Q: The target is a DnaD domain protein from Halalkalibacter: MDLQQNQRKDSVTGLSEEEKVINYYETITLEKLLKERYEGSKLVKEDLEMIQELQSNFKLPDPVIKVLIDFVFITQDFQLPKFRIDQIASDWSRKKVSTVKQAMEFAKSELDYSRR

The starting nanobody, numbered sequentially, is: QVQLVESGGGLVQAGGSLRLSCAASGYDVIFNPMGWFRQAPGKEREGVAAMIIRFGATLYADSVKGRFTISRDKGKNTVYLQMDSLKPEDTATYYCAALLRSNLRSDPLHWGQGTQVTVSS

Computed backbone of the complex, before any changes:
Amino acid sequence: MDLQQNQRKDSVTGLSEEEKVINYYETITLEKLLKERYEGSKLVKEDLEMIQELQSNFKLPDPVIKVLIDFVFITQDFQLPKFRIDQIASDWSRKKVSTVKQAMEFAKSELDYSRR
Amino acid sequence: QVQLVESGGGLVQAGGSLRLSCAASGYDVIFNPMGWFRQAPGKEREGVAAMIIRFGATLYADSVKGRFTISRDKGKNTVYLQMDSLKPEDTATYYCAALLRSNLRSDPLHWGQGTQVTVSS
Repeated sequence: MDLQQNQRKDSVTGLSEEEKVINYYETITLEKLLKERYEGSKLVKEDLEMIQELQSNFKLPDPVIKVLIDFVFITQDFQLPKFRIDQIASDWSRKKVSTVKQAMEFAKSELDYSRR
Repeated sequence: QVQLVESGGGLVQAGGSLRLSCAASGYDVIFNPMGWFRQAPGKEREGVAAMIIRFGATLYADSVKGRFTISRDKGKNTVYLQMDSLKPEDTATYYCAALLRSNLRSDPLHWGQGTQVTVSS
């Protein structure tokens, strides 16, 4: 409870770092997110098909899907392997992850566990 | 325009400690990985540590794990490298880097002028 109250706000924008991240994923389109991650490169057909399957097969909100994609991209050396996407999407669907905040918390927890 | 300014380098005896600082401007550290690279004379540049702030993720080269710690001031565009238990092998020019990718093998998108770290026996 008290941990949430200790977040600092950016005095320039009035948003905490957490709020800036939430707003980013809530407002960015999937197309713009992909362009930023694939800067100077083209998405391949297999990546686009896998993302469409993710949107169709796992009842996850669009902002949560954006967090999932970004997390896998970062942790899988800038690749989007289907097995890892499916693993995380299944897990987050089972846990009913429905907000960016929840998705970020689960992503951070996954990293801490795997670094052990 | 992105600017990265390193500081904190110097001469230290083996077993000692140094703390490097990187002030970033024109760059939002929350959404872009930040890291440290180093290059010793006659050797290739190598990645040392990286940080992805929004996920709280850190990555270290095997040669520095347990001795070096990357960190930041929350709410500021300043990243640090705490270097403990320094060895002569750590002697190099250390560069702060803005990364496109959160790995230590990719070339950095931007990097600074570097700061010298010399570890004597």

A: All structures and effects on binding described here come from a prediction model, not from laboratory measurement.

Q: What does F31H/R101Y do? Binder F31 in CDR1 packs against target K20, V21 and Y24, and R101 in CDR3 against target F78.

A: Predicted binding is far weaker, and the mutant has no reliable pose. Histidine may be too polar for that largely hydrophobic patch, but either substitution could be responsible.

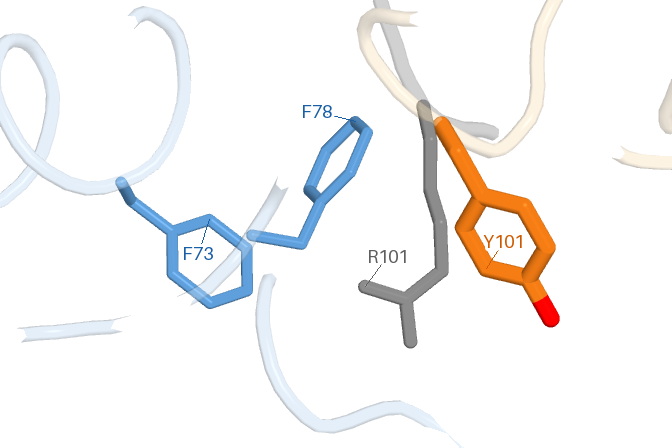
R101Y overlaid on the earlier pose near target F73 and F78, with the old side chain gray, the new one orange and target residues blue. Only one of the repeated predictions is pictured each time, with dashes for its possible hydrogen bonds; only those that persist from model to model count as bonds in the text.

Q: And F31D/L100W? Besides F31, this replaces binder L100, which grazes target E39 and F78.

A: Predicted affinity is much lower, with no dependable placement. A charge against target V21 and Y24 is plausibly costly, though tryptophan's bulk could also matter.

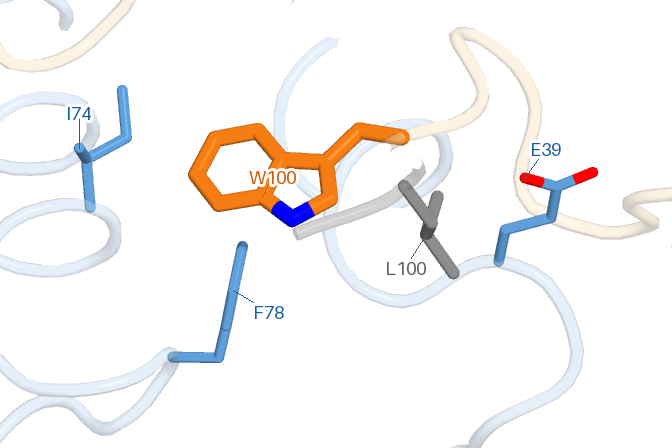
L100W overlaid on the earlier pose near target E39, I74 and F78.

Q: What about I30N/R54H? Binder I30 rests on target E17. R54 in CDR2 forms a salt bridge with target D70, hydrogen-bonds to Y25, touches M104 and lies near the like-charged R37.

A: The mutant is predicted to bind far more weakly, and its position is uncertain. Mostly neutral histidine would probably give up the salt bridge, but its effect is not isolated.

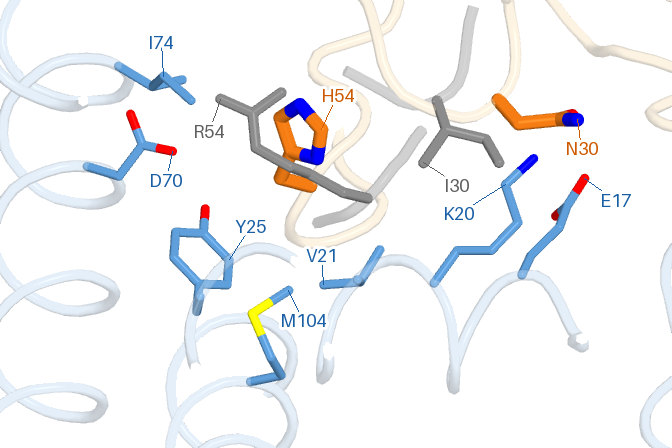
R54H/I30N overlaid on the earlier pose near target E17, Y25 and D70.

Q: How does I30R/R101S fare, replacing the residues against target E17 and F78?

A: Again predicted binding is much weaker. With no trustworthy pose, contacts cannot explain why.

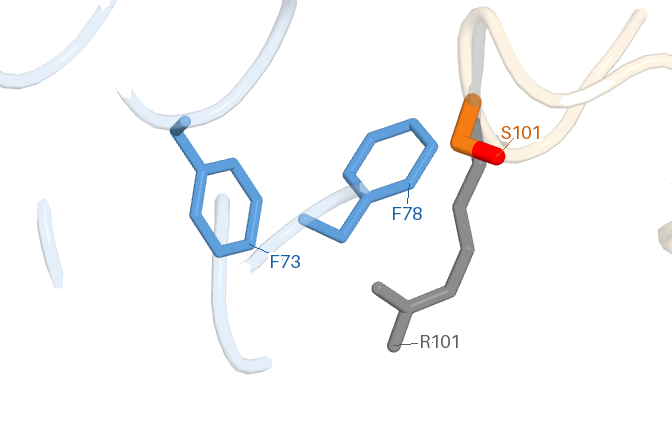
R101S overlaid on the earlier pose near target F73 and F78.

Q: And I30L/F31L, where the old pair lies along target E17, K20, V21 and Y24?

A: Predicted binding is stronger, making this the best design so far. Binder L30 reaches target E17, K20 and V21, L31 covers V21 and Y24, and binder R54 also gains V21. Together the leucines seem to fit this helix face better.

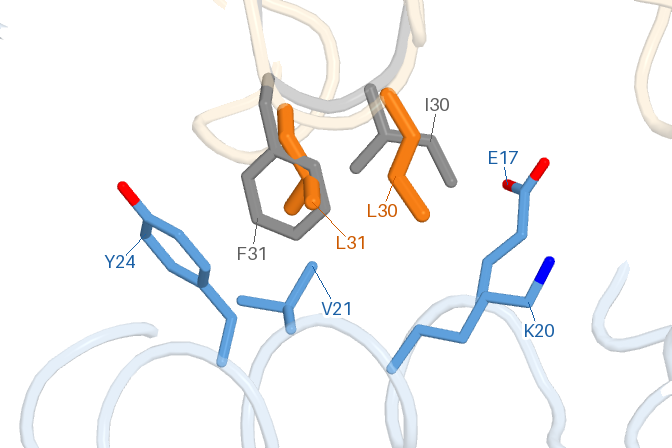
I30L/F31L against target E17, K20, V21 and Y24.

Q: What does adding I52D/A57I do? In CDR2, I52 packs against target I74, while A57 only brushes target L111.

A: Predicted affinity is higher, so both carry forward. The pose shifts, with I57 packing on target L111 and D52 scarcely reaching I74. Binder N32 hydrogen-bonds to target R37, while binder R101 leaves F78 to bond with the backbone of F73, which binder L100 now touches. Better hydrophobic cover of L111 may help, but neither substitution is tested alone.

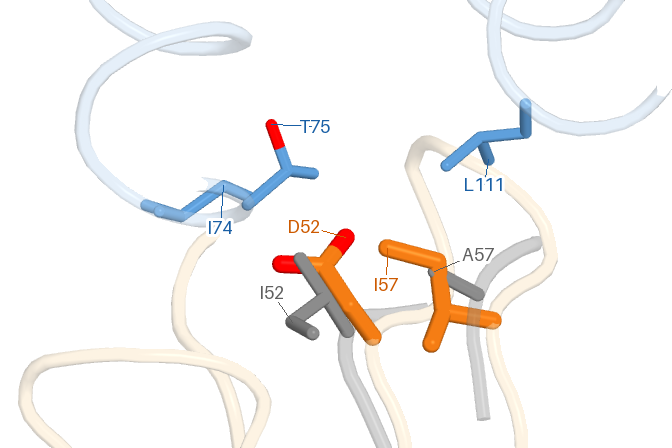
A57I/I52D beside target I74, T75 and L111.

Q: What about D52Y, at the aspartate skimming target I74?

A: This mutant has weaker predicted binding than the best design so far. Tyrosine packs on target I74 and F78, but the new contacts with R37 and F73 disappear. Its bulk probably disturbs the neighboring loops.

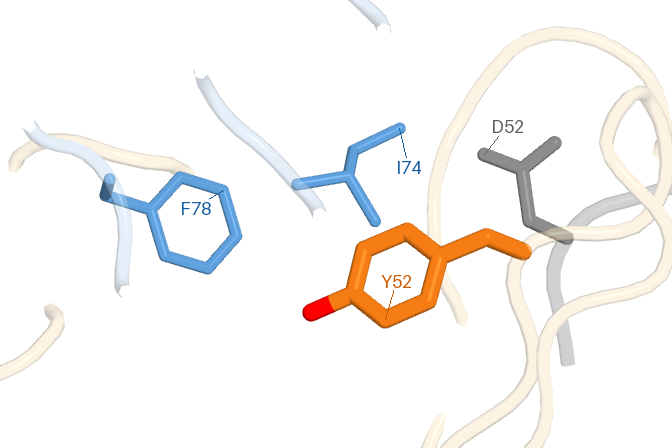
D52Y beside target I74 and F78.

Q: And D28N/G56D? Binder D28 forms a salt bridge with target K20, and G56 hardly meets target K108.

A: Predicted affinity is essentially unchanged, and the pair is not kept. N28 has no lasting contact, while D56 lies against target K108, so a loss and a gain may cancel.

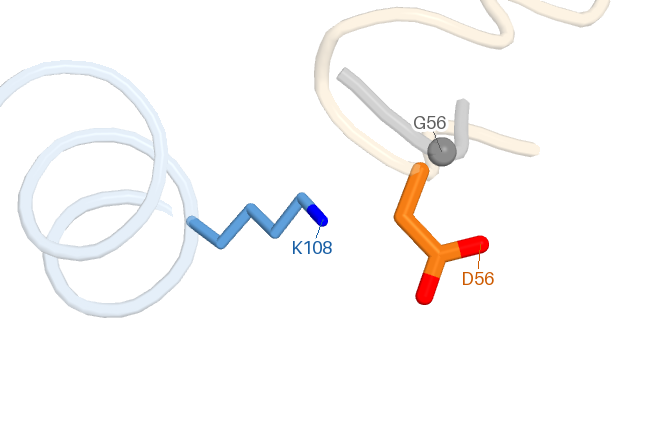
G56D beside target K108.

Q: What happens with L31T/S102E? Binder L31 covers target V21 and Y24, and S102 shares a backbone hydrogen bond with target I74.

A: Predicted binding is weaker. T31 keeps both neighbors and adds a backbone bond to target R37, but E102 loses the I74 bond and only grazes F78. That loss, or threonine's smaller hydrophobic surface, may be the cost.

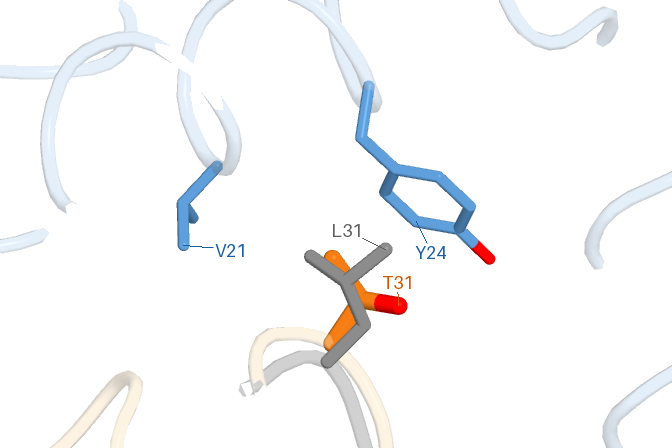
L31T against target V21 and Y24.

Q: And D52E/S102G, replacing the residue that skims target I74 and the one bonded to its backbone?

A: Lower affinity is predicted. The pose moves, E52 packs on I74, G102 has no stable contact, and the bonds to target R37 and F73 go. Glycine may loosen CDR3, or the longer glutamate may displace it.

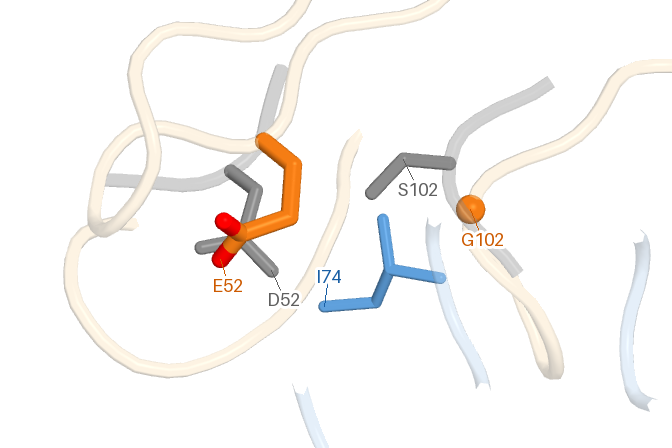
D52E/S102G near target I74.

Q: What of L31V/R101I? Binder L31 sits on target V21 and Y24. R101 packs on target F73 and I74 and hydrogen-bonds to the backbone of F73 and Q76.

A: The mutant is predicted to bind more weakly. V31 keeps the same neighbors, I101 lies on target D77 and F78 without those bonds, and binder R105 loses its salt bridge to D77. Valine may fill its patch less well, though the two effects are inseparable.

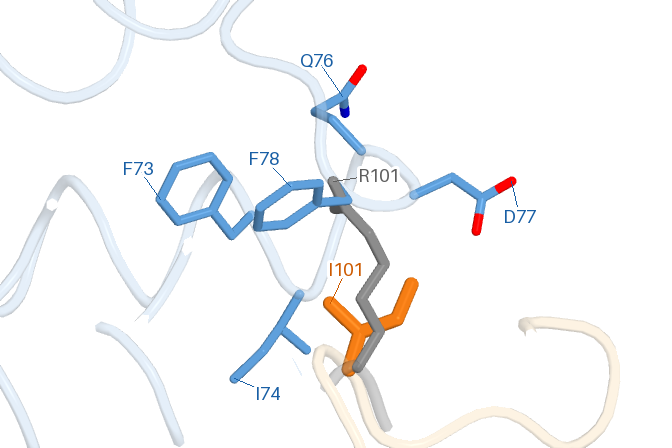
R101I near target F73, Q76, D77 and F78.

Q: And R101S alone, replacing that arginine bonded to target F73 and Q76?

A: Predicted binding is about level, so arginine stays. Serine loses the bonds but touches target I74, D77 and F78. Arginine thus appears dispensable, which casts suspicion on I30R in the earlier pair, although that background differs.

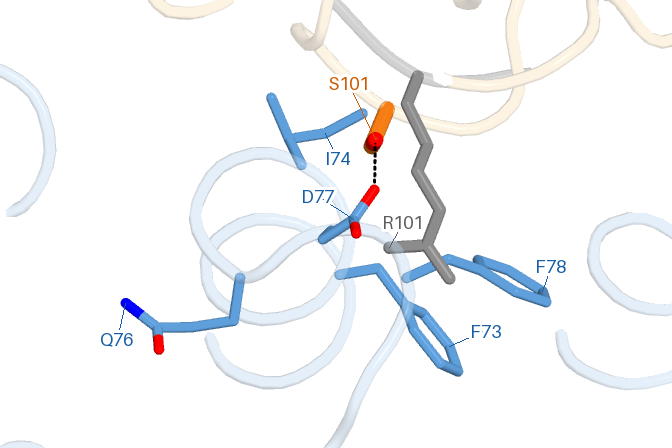
R101S near target I74, D77 and F78.

Q: How about I57H/L109N? Binder I57 packs on target L111, and L109 in CDR3 brushes target E39.

A: Predicted affinity is lower. H57 touches target I74 and L111, and N109 still brushes E39, but binder S102 and N103 lose their hydrogen bonds to target I74 and D77. Histidine between hydrophobic residues may unsettle the fit, though L109N could contribute.

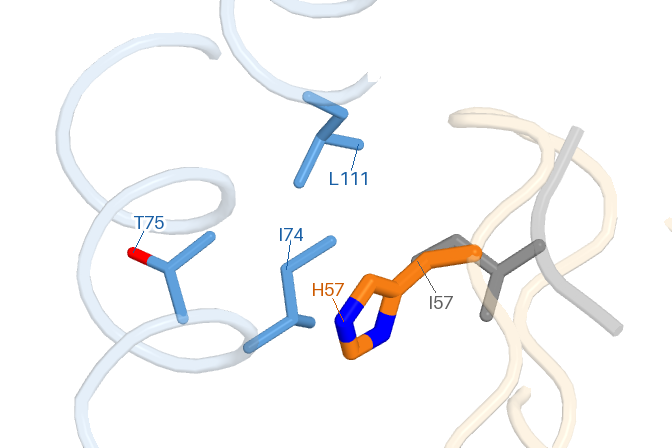
I57H near target I74, T75 and L111.

Q: What does R54K do? The arginine pairs with target D70, bonds to Y25, touches V21 and sits near R37.

A: Predicted binding is stronger, and this becomes the best design so far. Lysine keeps the D70 salt bridge and packs on target V21, Y25 and M104, still near R37. Binder L31 gains a backbone bond to R37, and binder P33 reaches target I74. The slimmer cation probably lets nearby residues settle closer.

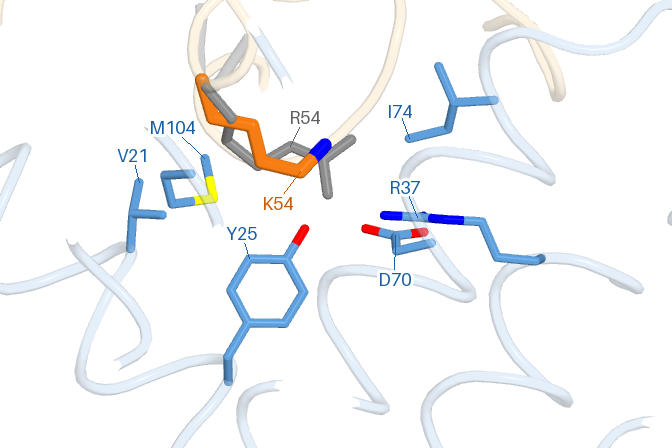
R54K among target V21, Y25, R37, D70 and M104.

Q: Then K54T/L100P? Binder K54 holds that salt bridge, and L100 now rests on target R37.

A: Weaker binding is predicted. The pose shifts, T54 barely reaches its neighbors, P100 has no consistent contact, and CDR1 loses its bonds to target K20 and R37. Threonine cannot replace the charge, and proline may also reshape CDR3.

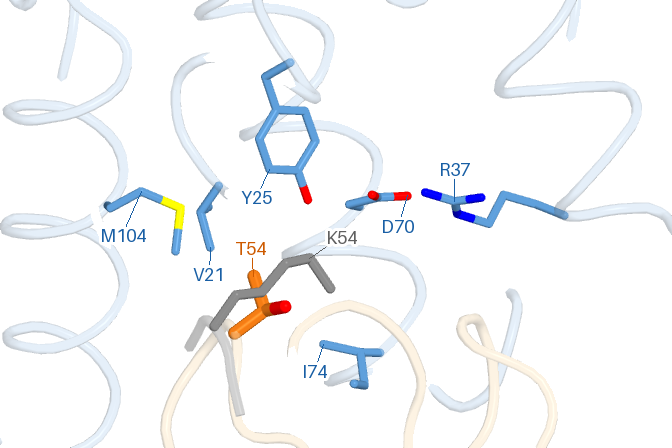
K54T near target V21, Y25, D70 and M104.

Q: And K54E/I57T, replacing the partners of target D70 and L111?

A: Predicted affinity is far lower, and no credible pose emerges. Glutamate would likely repel D70, while threonine offers L111 less hydrophobic surface.

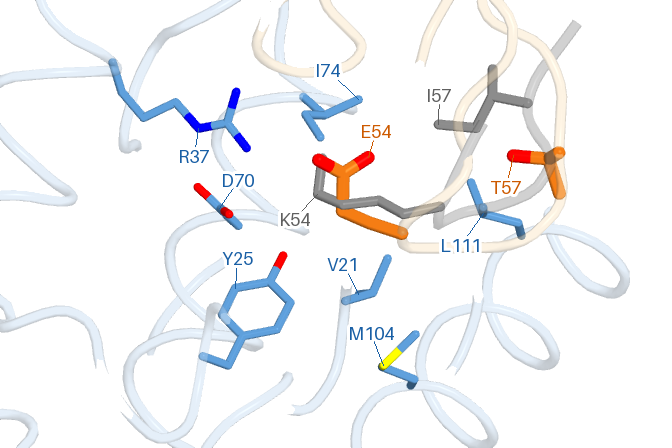
K54E/I57T near target R37, D70 and L111.

Q: What about L31Y/F55E? Binder L31 packs on target V21 and Y24, with a backbone bond to R37. F55 in CDR2 nestles among target V67, D70, F71, I74, M104 and A107.

A: Predicted binding is much weaker, without a reliable pose. Burying a negative charge in that mostly hydrophobic pocket, beside D70, is a likely cause, though tyrosine may add to it.

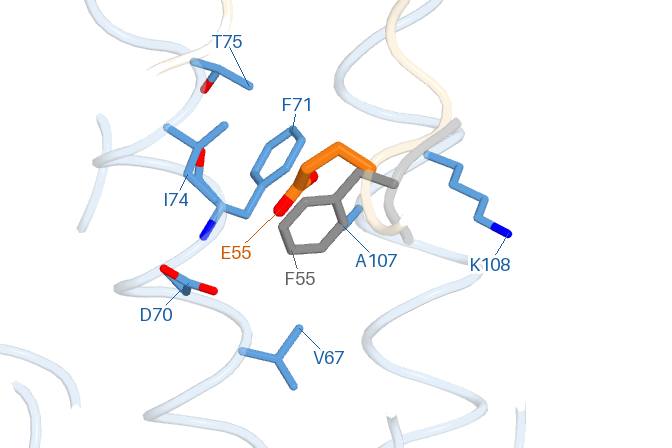
F55E overlaid on the earlier pose near target V67, D70, F71 and I74.

Q: And P33Y/F55E, changing the same phenylalanine and the proline against target I74?

A: This mutant also has far lower predicted affinity and an uncertain placement. The shared F55E is the natural suspect, although it never appears alone.

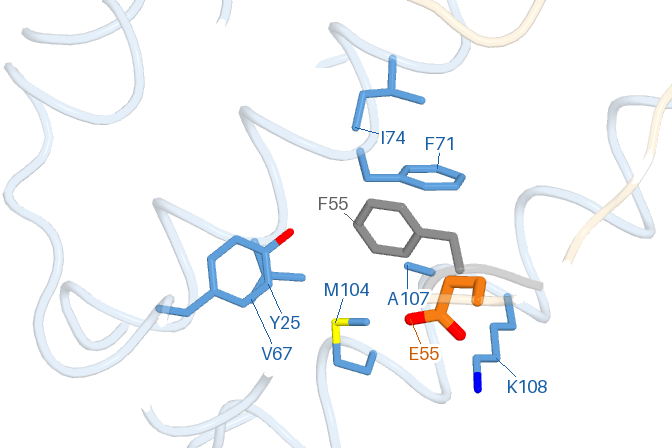
F55E overlaid on the earlier pose near target F71, M104 and A107.

Q: What does F55Y do to that phenylalanine in the pocket around target F71?

A: Predicted binding is weaker. Tyrosine hydrogen-bonds to target Y25 and keeps F71, M104 and A107, but no longer packs on V67, D70 or I74. Accommodating the hydroxyl apparently costs more than its bond returns.

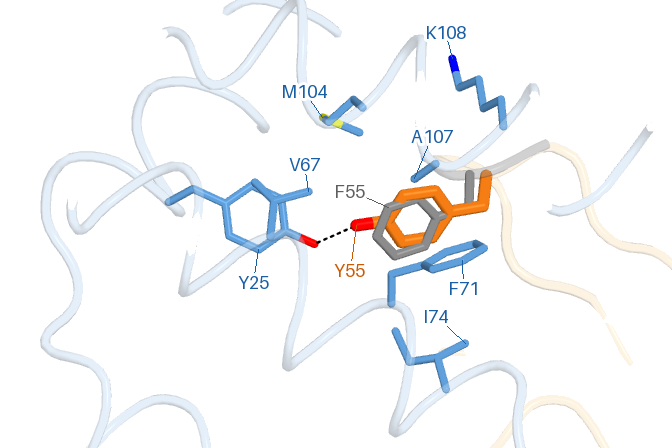
F55Y among target Y25, F71, M104 and A107.

Q: Which design is best overall?

A: The one carrying I30L/F31L/I52D/R54K/A57I, with far stronger predicted binding than the start: QVQLVESGGGLVQAGGSLRLSCAASGYDVLLNPMGWFRQAPGKEREGVAAMDIKFGITLYADSVKGRFTISRDKGKNTVYLQMDSLKPEDTATYYCAALLRSNLRSDPLHWGQGTQVTVSS

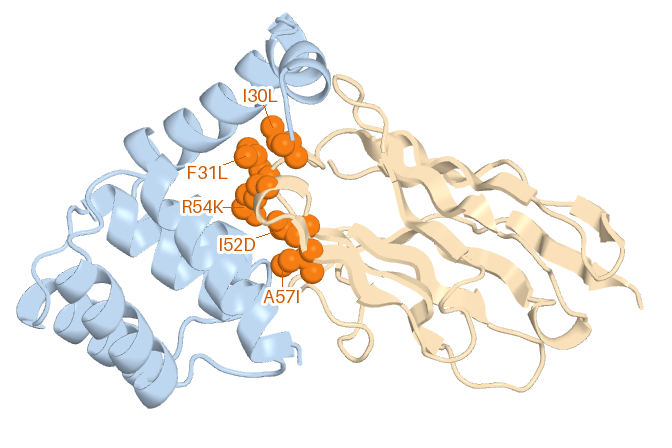
The final complex, target pale blue and binder pale orange, with side chains that differ from the start as orange spheres.

Q: What does this target want from a binder?

A: The predictions favor phenylalanine at binder position 55, in the pocket around target F71, and lysine at 54, paired with target D70. They favor leucines at 30 and 31 along the helix bearing target V21 and Y24, and isoleucine at 57 against target L111, although these arrive in paired substitutions.

At binder position 52, aspartate does better than tyrosine, despite touching less. The favored designs also keep binder N32 bonded to target R37, S102 to the backbone of target I74, and N103 to target D77, while position 101 tolerates serine.

The predictions argue against a hydroxyl or negative charge at 55, losing the positive charge at 54, and bulk at 52. Less certainly, they disfavor polar replacements at 30, 31 and 57.